Biochemist: The target is a META domain-containing protein from Fusobacterium: MYKKIATFLAVGTLLVGCSSIGSGKNNIKNIEKQEFLLTNKYKDANITIAFEGDKVYGFSGVNRYFGGAKIDGDNIEVLNVASTMMAGPEDRMQAESGYIKLLNEADKIEVKNDSIILLTKDNEKLIFEKK

The starting minibinder is: RKFDFDEDDFVVSDSDGEEIAPAFTEYDEEGNEVVLFVYRKKGDEKYSAAVVIFRDDGPELLGEESNLTVDEAKDFFDDVMEEYDLV

The two are predicted to dock like this:
Amino acid sequence: MYKKIATFLAVGTLLVGCSSIGSGKNNIKNIEKQEFLLTNKYKDANITIAFEGDKVYGFSGVNRYFGGAKIDGDNIEVLNVASTMMAGPEDRMQAESGYIKLLNEADKIEVKNDSIILLTKDNEKLIFEKK
Amino acid sequence: RKFDFDEDDFVVSDSDGEEIAPAFTEYDEEGNEVVLFVYRKKGDEKYSAAVVIFRDDGPELLGEESNLTVDEAKDFFDDVMEEYDLV
Repeated sequence: MYKKIATFLAVGTLLVGCSSIGSGKNNIKNIEKQEFLLTNKYKDANITIAFEGDKVYGFSGVNRYFGGAKIDGDNIEVLNVASTMMAGPEDRMQAESGYIKLLNEADKIEVKNDSIILLTKDNEKLIFEKK
Repeated sequence: RKFDFDEDDFVVSDSDGEEIAPAFTEYDEEGNEVVLFVYRKKGDEKYSAAVVIFRDDGPELLGEESNLTVDEAKDFFDDVMEEYDLV
């Protein structure tokens, strides 16, 4: 029975590491491993976002979340966000549900030293500021 | 100390029928929150797993794997817990 794990890990990891050579700087490295707070929506829910490599994670209002993020220039595609399913106050749960929906719909990203803006396909904005 | 979950512990968590397991929250010796994620998209045979630590000065992805069986995901969590001396 053929295990894919060893081949996948060795080749995929090394090639992913080399992929950063082909792009110009897009400032995503300046904000990696830093939590940014959502400020223009759901302000009382303490929602956060952080990026690392091709991953996105943070706090969504009640739960922690983790997902994929493919970023290419100004484009972003969020892939299958997973989260804990703890119950919380109704307003926090509503904020979390709304946030995760918008995050999954993200289409464009703008990265600055102190802020991140996500724009959805329906032109909704998520504006995050450095904690 | 072992993570004890199987395919029956995954629940449909949204309208798209995605499966998630209960997340596992652990703490390191300094008290930092460590969250272990295991999940699978509906229709996929294999699982993905990731471990993130949330420190005061910023979070960090400690490990990630894809194309895992349930048992391999447990092994991955055990390996990360041992490597980072998590409690």

Structural biologist: All the structures and binding effects here come from computation rather than measurement.

Biochemist: Up, down or flat: predicted binding after I20H+P59I in the binder?

Structural biologist: Down. H20 loses isoleucine's faint contact with target A82, S83 and M85. P59 rests against target K33, E35 and Y57, whereas I59 meets Y57 and F66 and makes a backbone hydrogen bond to E52. The binder shifts and sheds packing elsewhere, which may outweigh that bond.

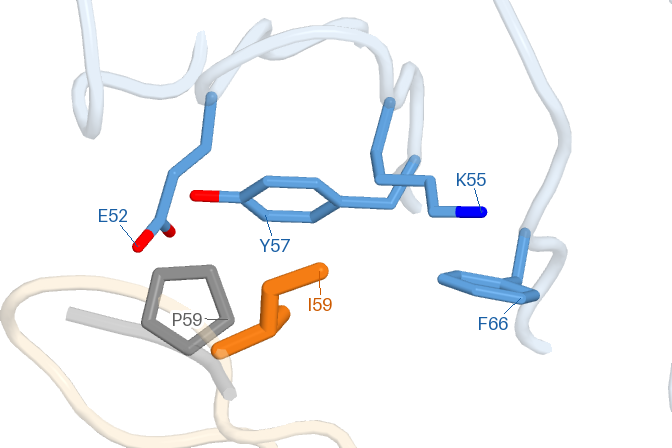
P59I near target E52, Y57 and F66, with the old side chain gray, the new one orange and target residues blue. The close-ups each come from a single predicted structure, whose polar contacts are dashed; the text follows the consensus of the predictions, so the two can differ.

Biochemist: After F37Y+V52E+F54T+S66Y, how well is it predicted to bind?

Structural biologist: Probably far less well, and no reliable binding arrangement emerges. Binder F37, V52 and F54 normally cover target Y57, F66 and R64 from neighboring strands. Polar groups plausibly suit that largely aromatic patch poorly. Binder S66 has no stable contact to lose.

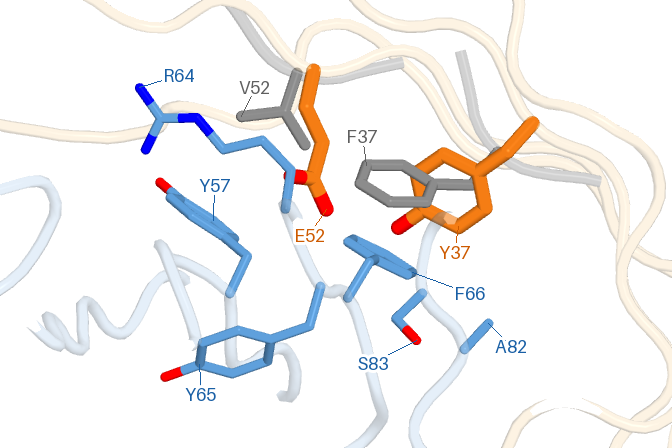
F37Y and V52E overlaid on the earlier pose, near target Y57, R64 and F66.

Biochemist: Where do predictions put F37Q+P59E relative to the best design so far?

Structural biologist: Far behind, with its placement uncertain. F37's ring lies against target R64, Y65, F66 and S83, and glutamine offers less nonpolar surface. E59 could also put negative charge near target E35. Either might be responsible.

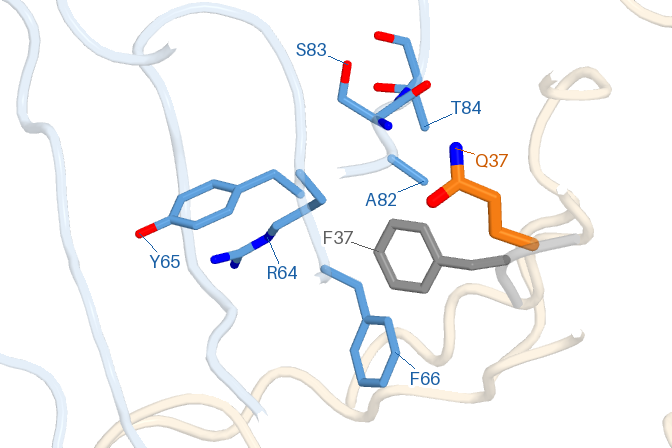
F37Q overlaid on the earlier pose, near target R64, Y65 and F66.

Biochemist: Is F37R+E60N+L61I+E72L worth pursuing for binding?

Structural biologist: No, it is predicted to bind much worse and has no dependable pose. Arginine at 37 might repel target R64. But binder L61, which contacts target E52 and F66, changes too, as do the lightly engaged E60 and the unengaged E72.

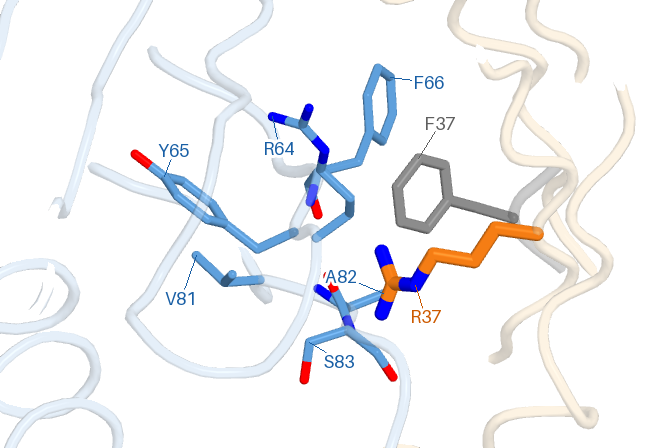
F37R overlaid on the earlier pose, near target R64 and F66.

Biochemist: Would F54V+E72I be expected to raise or lower binding?

Structural biologist: It is predicted to lower it sharply, with no convincing complex. Binder E72 sits in a helix without lasting target contact, so suspicion falls on F54. Valine is probably too short to span target Y57, G58 and R64 as the ring does.

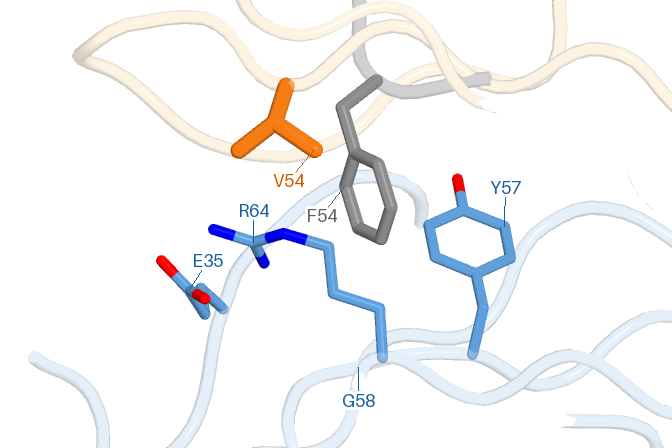
F54V near target Y57, G58 and R64.

Biochemist: Is D14P+F37I+L61I+S66E a predicted improvement or regression?

Structural biologist: A large regression, again without a trustworthy pose. Binder D14 and S66 make no regular contacts, while F37 and L61 both touch target F66. Isoleucine keeps 37 hydrophobic but may fit less well than a flat ring, though the swaps can't be separated.

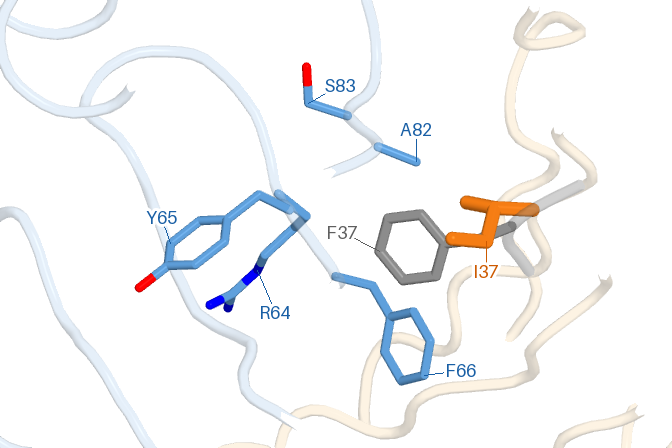
F37I overlaid on the earlier pose, near target R64, Y65 and F66.

Biochemist: Up, down or flat for I20V+E33D+E60D+E72D?

Structural biologist: Flat, by prediction. V20 sits more firmly against target A82, and D33 keeps glutamate's salt bridge to target R64. But D60 approaches the like-charged target E52, and as the binder shifts, L61 trades its contacts with target E52 and F66 for Y57. Gains and losses may cancel.

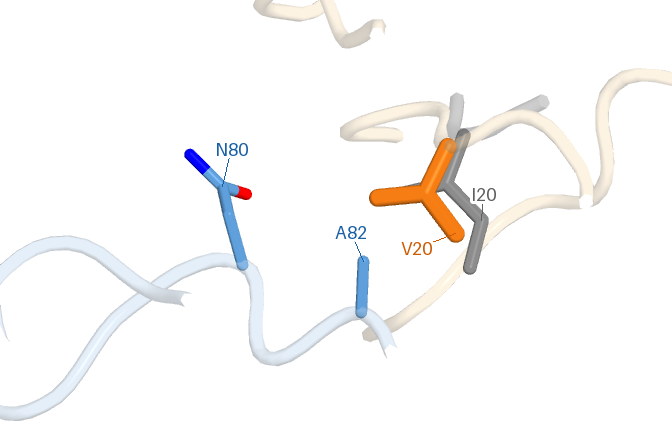
I20V near target N80 and A82, with the old binder overlaid on the new pose.

Biochemist: How well is it expected to bind after Y39E+A50I?

Structural biologist: Probably far less well. Y39 and A50 originally both lie against target F66, with Y39 also reaching A82. The candidate docks differently: E39 forms a salt bridge with target R64, and I50 meets R64 and F66. That apparently doesn't replace the original fit.

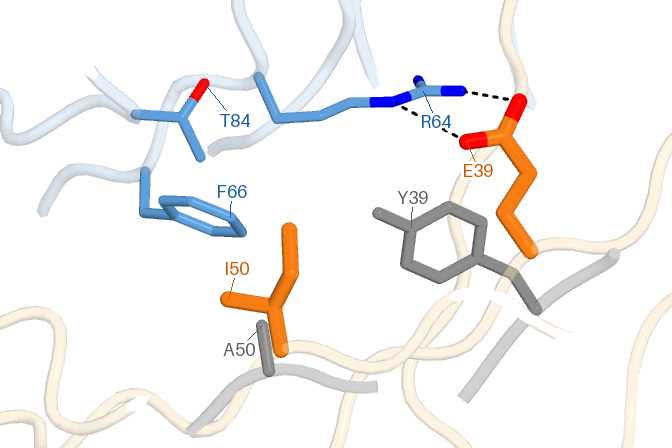
Y39E and A50I near target R64 and F66, with the old binder overlaid on the new pose.

Biochemist: Where does F37L+Y39A stand against the best design so far?

Structural biologist: Far behind in the predictions, with no clear docking position. It removes two rings that contact target F66, and the smaller side chains likely leave that surface poorly covered.

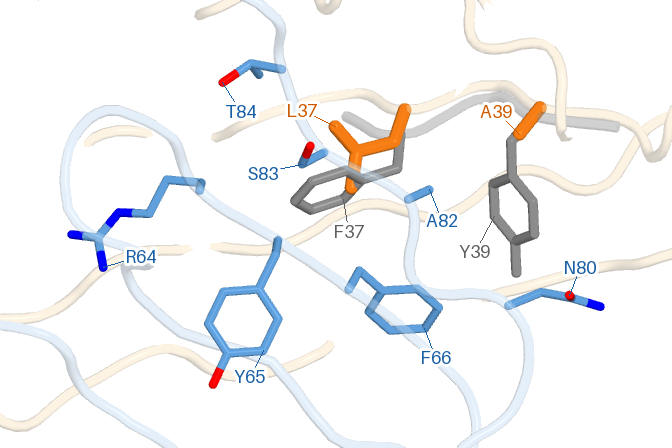
F37L and Y39A overlaid on the earlier pose, near target F66 and A82.

Biochemist: Is I20L+A50M worth pursuing?

Structural biologist: No, much weaker binding is predicted. L20 improves on isoleucine's light touch, settling against target V81 and A82, but M50 loses alanine's contact with target F66. The binder shifts, and its F37 leaves target R64 and Y65. Perhaps position 50 has little spare room.

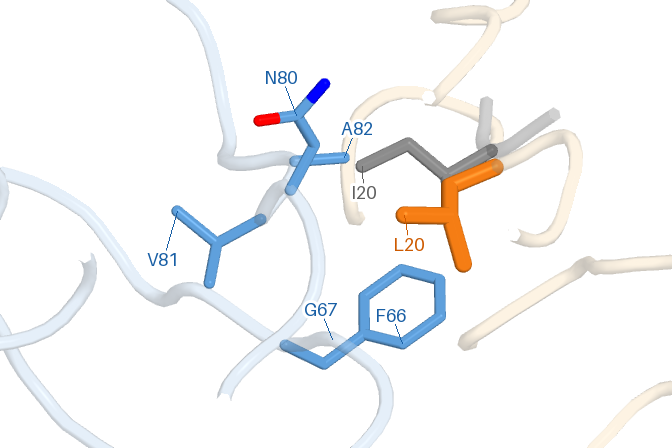
I20L near target V81 and A82, with the old binder overlaid on the new pose.

Biochemist: Would S13F+E18W+A23Y+E64D be predicted to raise or lower binding?

Structural biologist: Lower it, most likely. F13 strengthens a faint contact with target M85, W18 stays on target N80, and Y23 extends from target T84 to M86. However, the shorter D64 loses glutamate's salt bridge to target K55, which may cost more than the rings add.

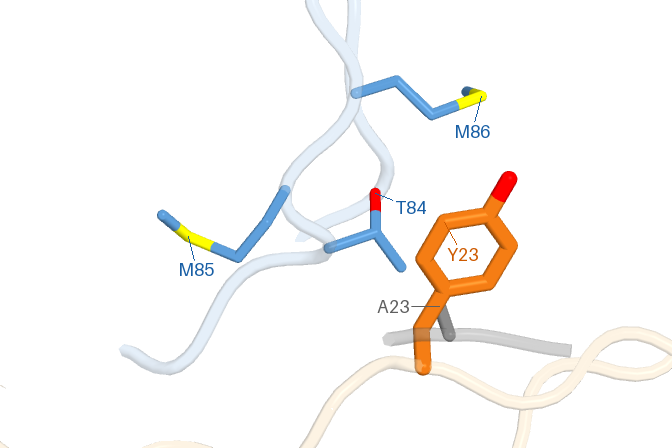
A23Y near target T84, M85 and M86.

Biochemist: Is A50H+E65K an improvement or a regression?

Structural biologist: A large predicted regression, with no credible pose. Histidine brings bulk and polarity where alanine meets target F66, consistent with a tight space. K65 also reverses the charge of a residue touching target L9.

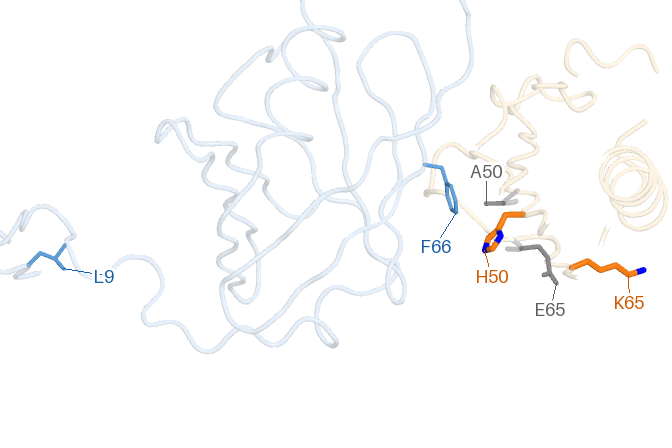
A50H and E65K near target F66 and L9.

Biochemist: Up, down or flat after F37Q+F54L?

Structural biologist: Far down in the predictions, and the placement is unresolved. Both binder rings beside target R64 are gone. Leucine keeps 54 nonpolar, but neither replacement offers a flat face to the arginine or nearby aromatics.

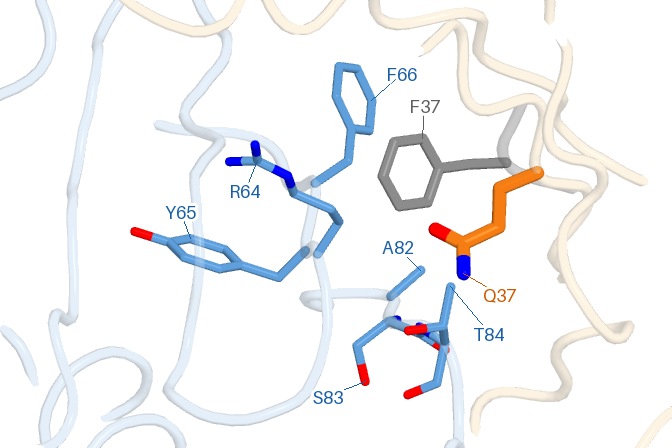
F37Q overlaid on the earlier pose, near target R64, Y65 and F66.

Biochemist: How well is E65I+E72R predicted to bind?

Structural biologist: Probably less well than the best design so far. I65 loses glutamate's contact with target L9, position 72 stays out of contact, and the binder shifts. The contacts explain little beyond that.

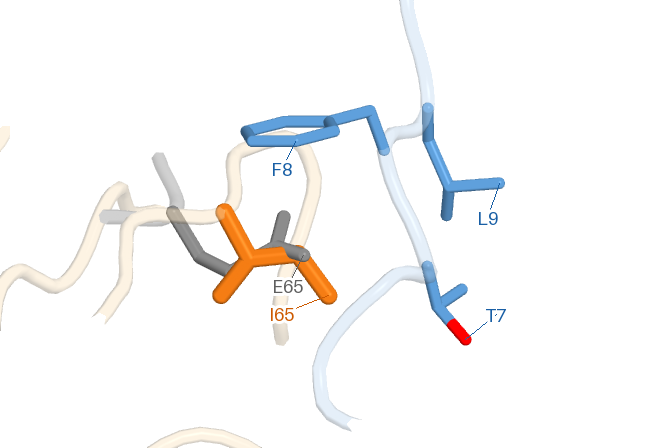
E65I near target T7, F8 and L9.

Biochemist: Where do predictions place P59A+E60D?

Structural biologist: Ahead, so it becomes the best design so far. A59 keeps proline's contact with target Y57 and gains a backbone-to-backbone hydrogen bond with target K33. Where E60 only grazes K33, D60 forms a salt bridge, though it remains near the negative target E52. E60D also appears in the candidate that comes out level, so its effect may depend on its neighbors.

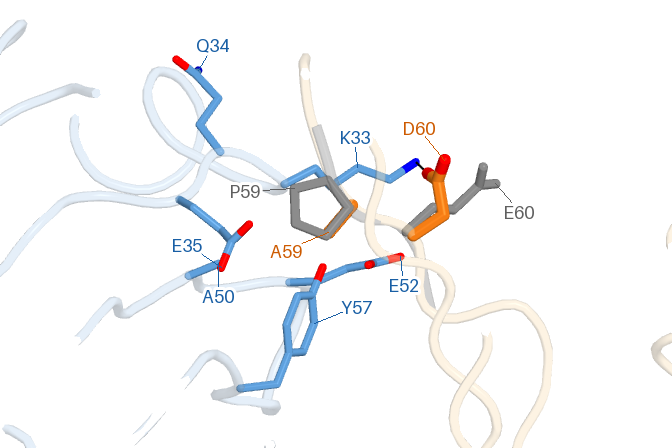
P59A and E60D near target K33, E52 and Y57.

Biochemist: With those carried forward, is S15N+A21V+F54Y+L61V worth pursuing?

Structural biologist: No, predicted binding is much worse. Y54 hydrogen-bonds to the backbone of target Y65 but loses phenylalanine's contacts with E35 and Y57. V61 meets target E52 and Y57 but leaves F66. N15 drops a faint contact with target N104, and V21 only brushes target S83. Lost packing on the target's aromatics seems the likeliest cost.

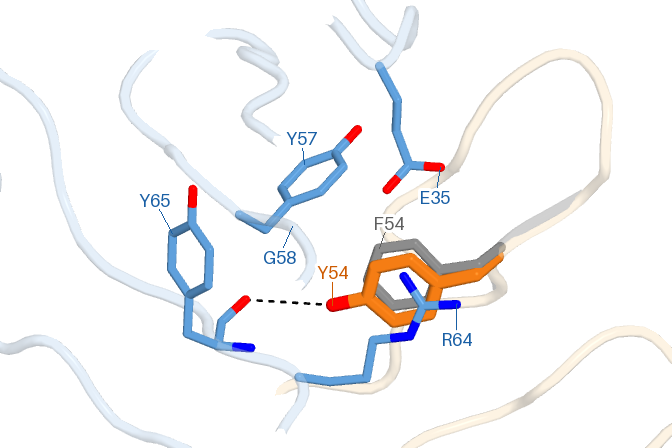
F54Y near target Y57, R64 and Y65.

Biochemist: Would G17N+E18V+A23S+L61I be expected to raise or lower binding?

Structural biologist: Raise it, most likely, making this the best design so far. I61 keeps leucine's backbone bond to target E52 and its contact with F66, and adds packing against E52, K55 and Y57. V18 stays on target N80, S23 loosens alanine's contact with target T84, and N17 makes no lasting contact. Nearby, binder S15 and D16 gain hydrogen bonds to target N104 and the N80 backbone. No swap can take sole credit, though L61I's earlier appearances now look less suspect than the accompanying F37 swaps.

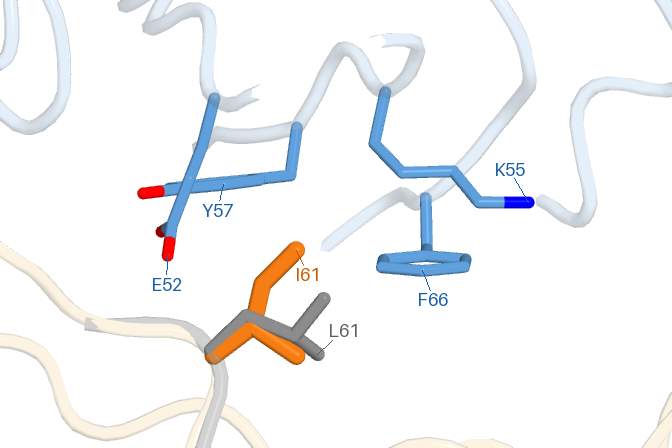
L61I near target E52, K55, Y57 and F66, with the old binder overlaid on the new pose.

Biochemist: Building on that, is V11G+S23Y+Y39L+V52Y an improvement or a regression?

Structural biologist: A large regression, as modelled. Y23 gains firmer contact with target T84 and M86, but L39 loses target A82, Y52 loses target F66, and G11 loses a slight touch on target M85. The binder shifts and the hydrogen bonds from its S15 and D16 disappear, suggesting the reshaped surface seats poorly.

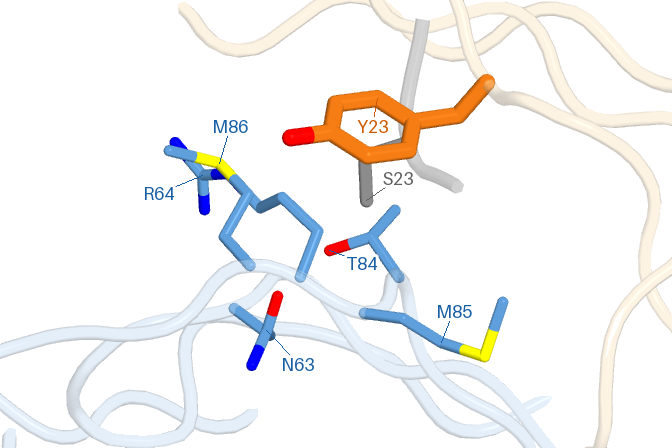
S23Y near target T84 and M86.

Biochemist: Which design is best overall?

Structural biologist: The one carrying G17N+E18V+A23S+P59A+E60D+L61I, predicted to bind far better than the start, with a confidently modelled interface: RKFDFDEDDFVVSDSDNVEIAPSFTEYDEEGNEVVLFVYRKKGDEKYSAAVVIFRDDGADILGEESNLTVDEAKDFFDDVMEEYDLV

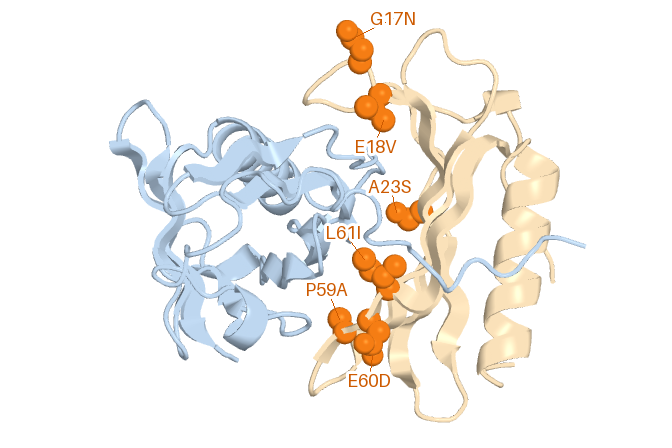
The whole final complex, with the target pale blue, the binder pale orange and side chains that differ from the start as orange spheres.

Biochemist: So what does this target want from a binder?

Structural biologist: The predictions favor a close-fitting, largely nonpolar sheet over target Y57, R64, Y65 and F66. On the binder, that means phenylalanine at 37 and 54, tyrosine at 39, small A50, compact V52 and isoleucine at 61, with I20 against target A82 to T84.

Around that core, they favor acidic binder residues at 33, 60 and 64, paired with target R64, K33 and K55 respectively. Backbone hydrogen bonds run from binder A59 and I61 to target K33 and E52, and the binder's polar S13, S15 and D16 bond to target V81, N104 and N80.

They disfavor replacing the core rings, enlarging 50, or putting charge or bulk at 52, and extra loop aromatics bring no evident benefit. Every candidate combines swaps, so these preferences for individual positions remain inferences.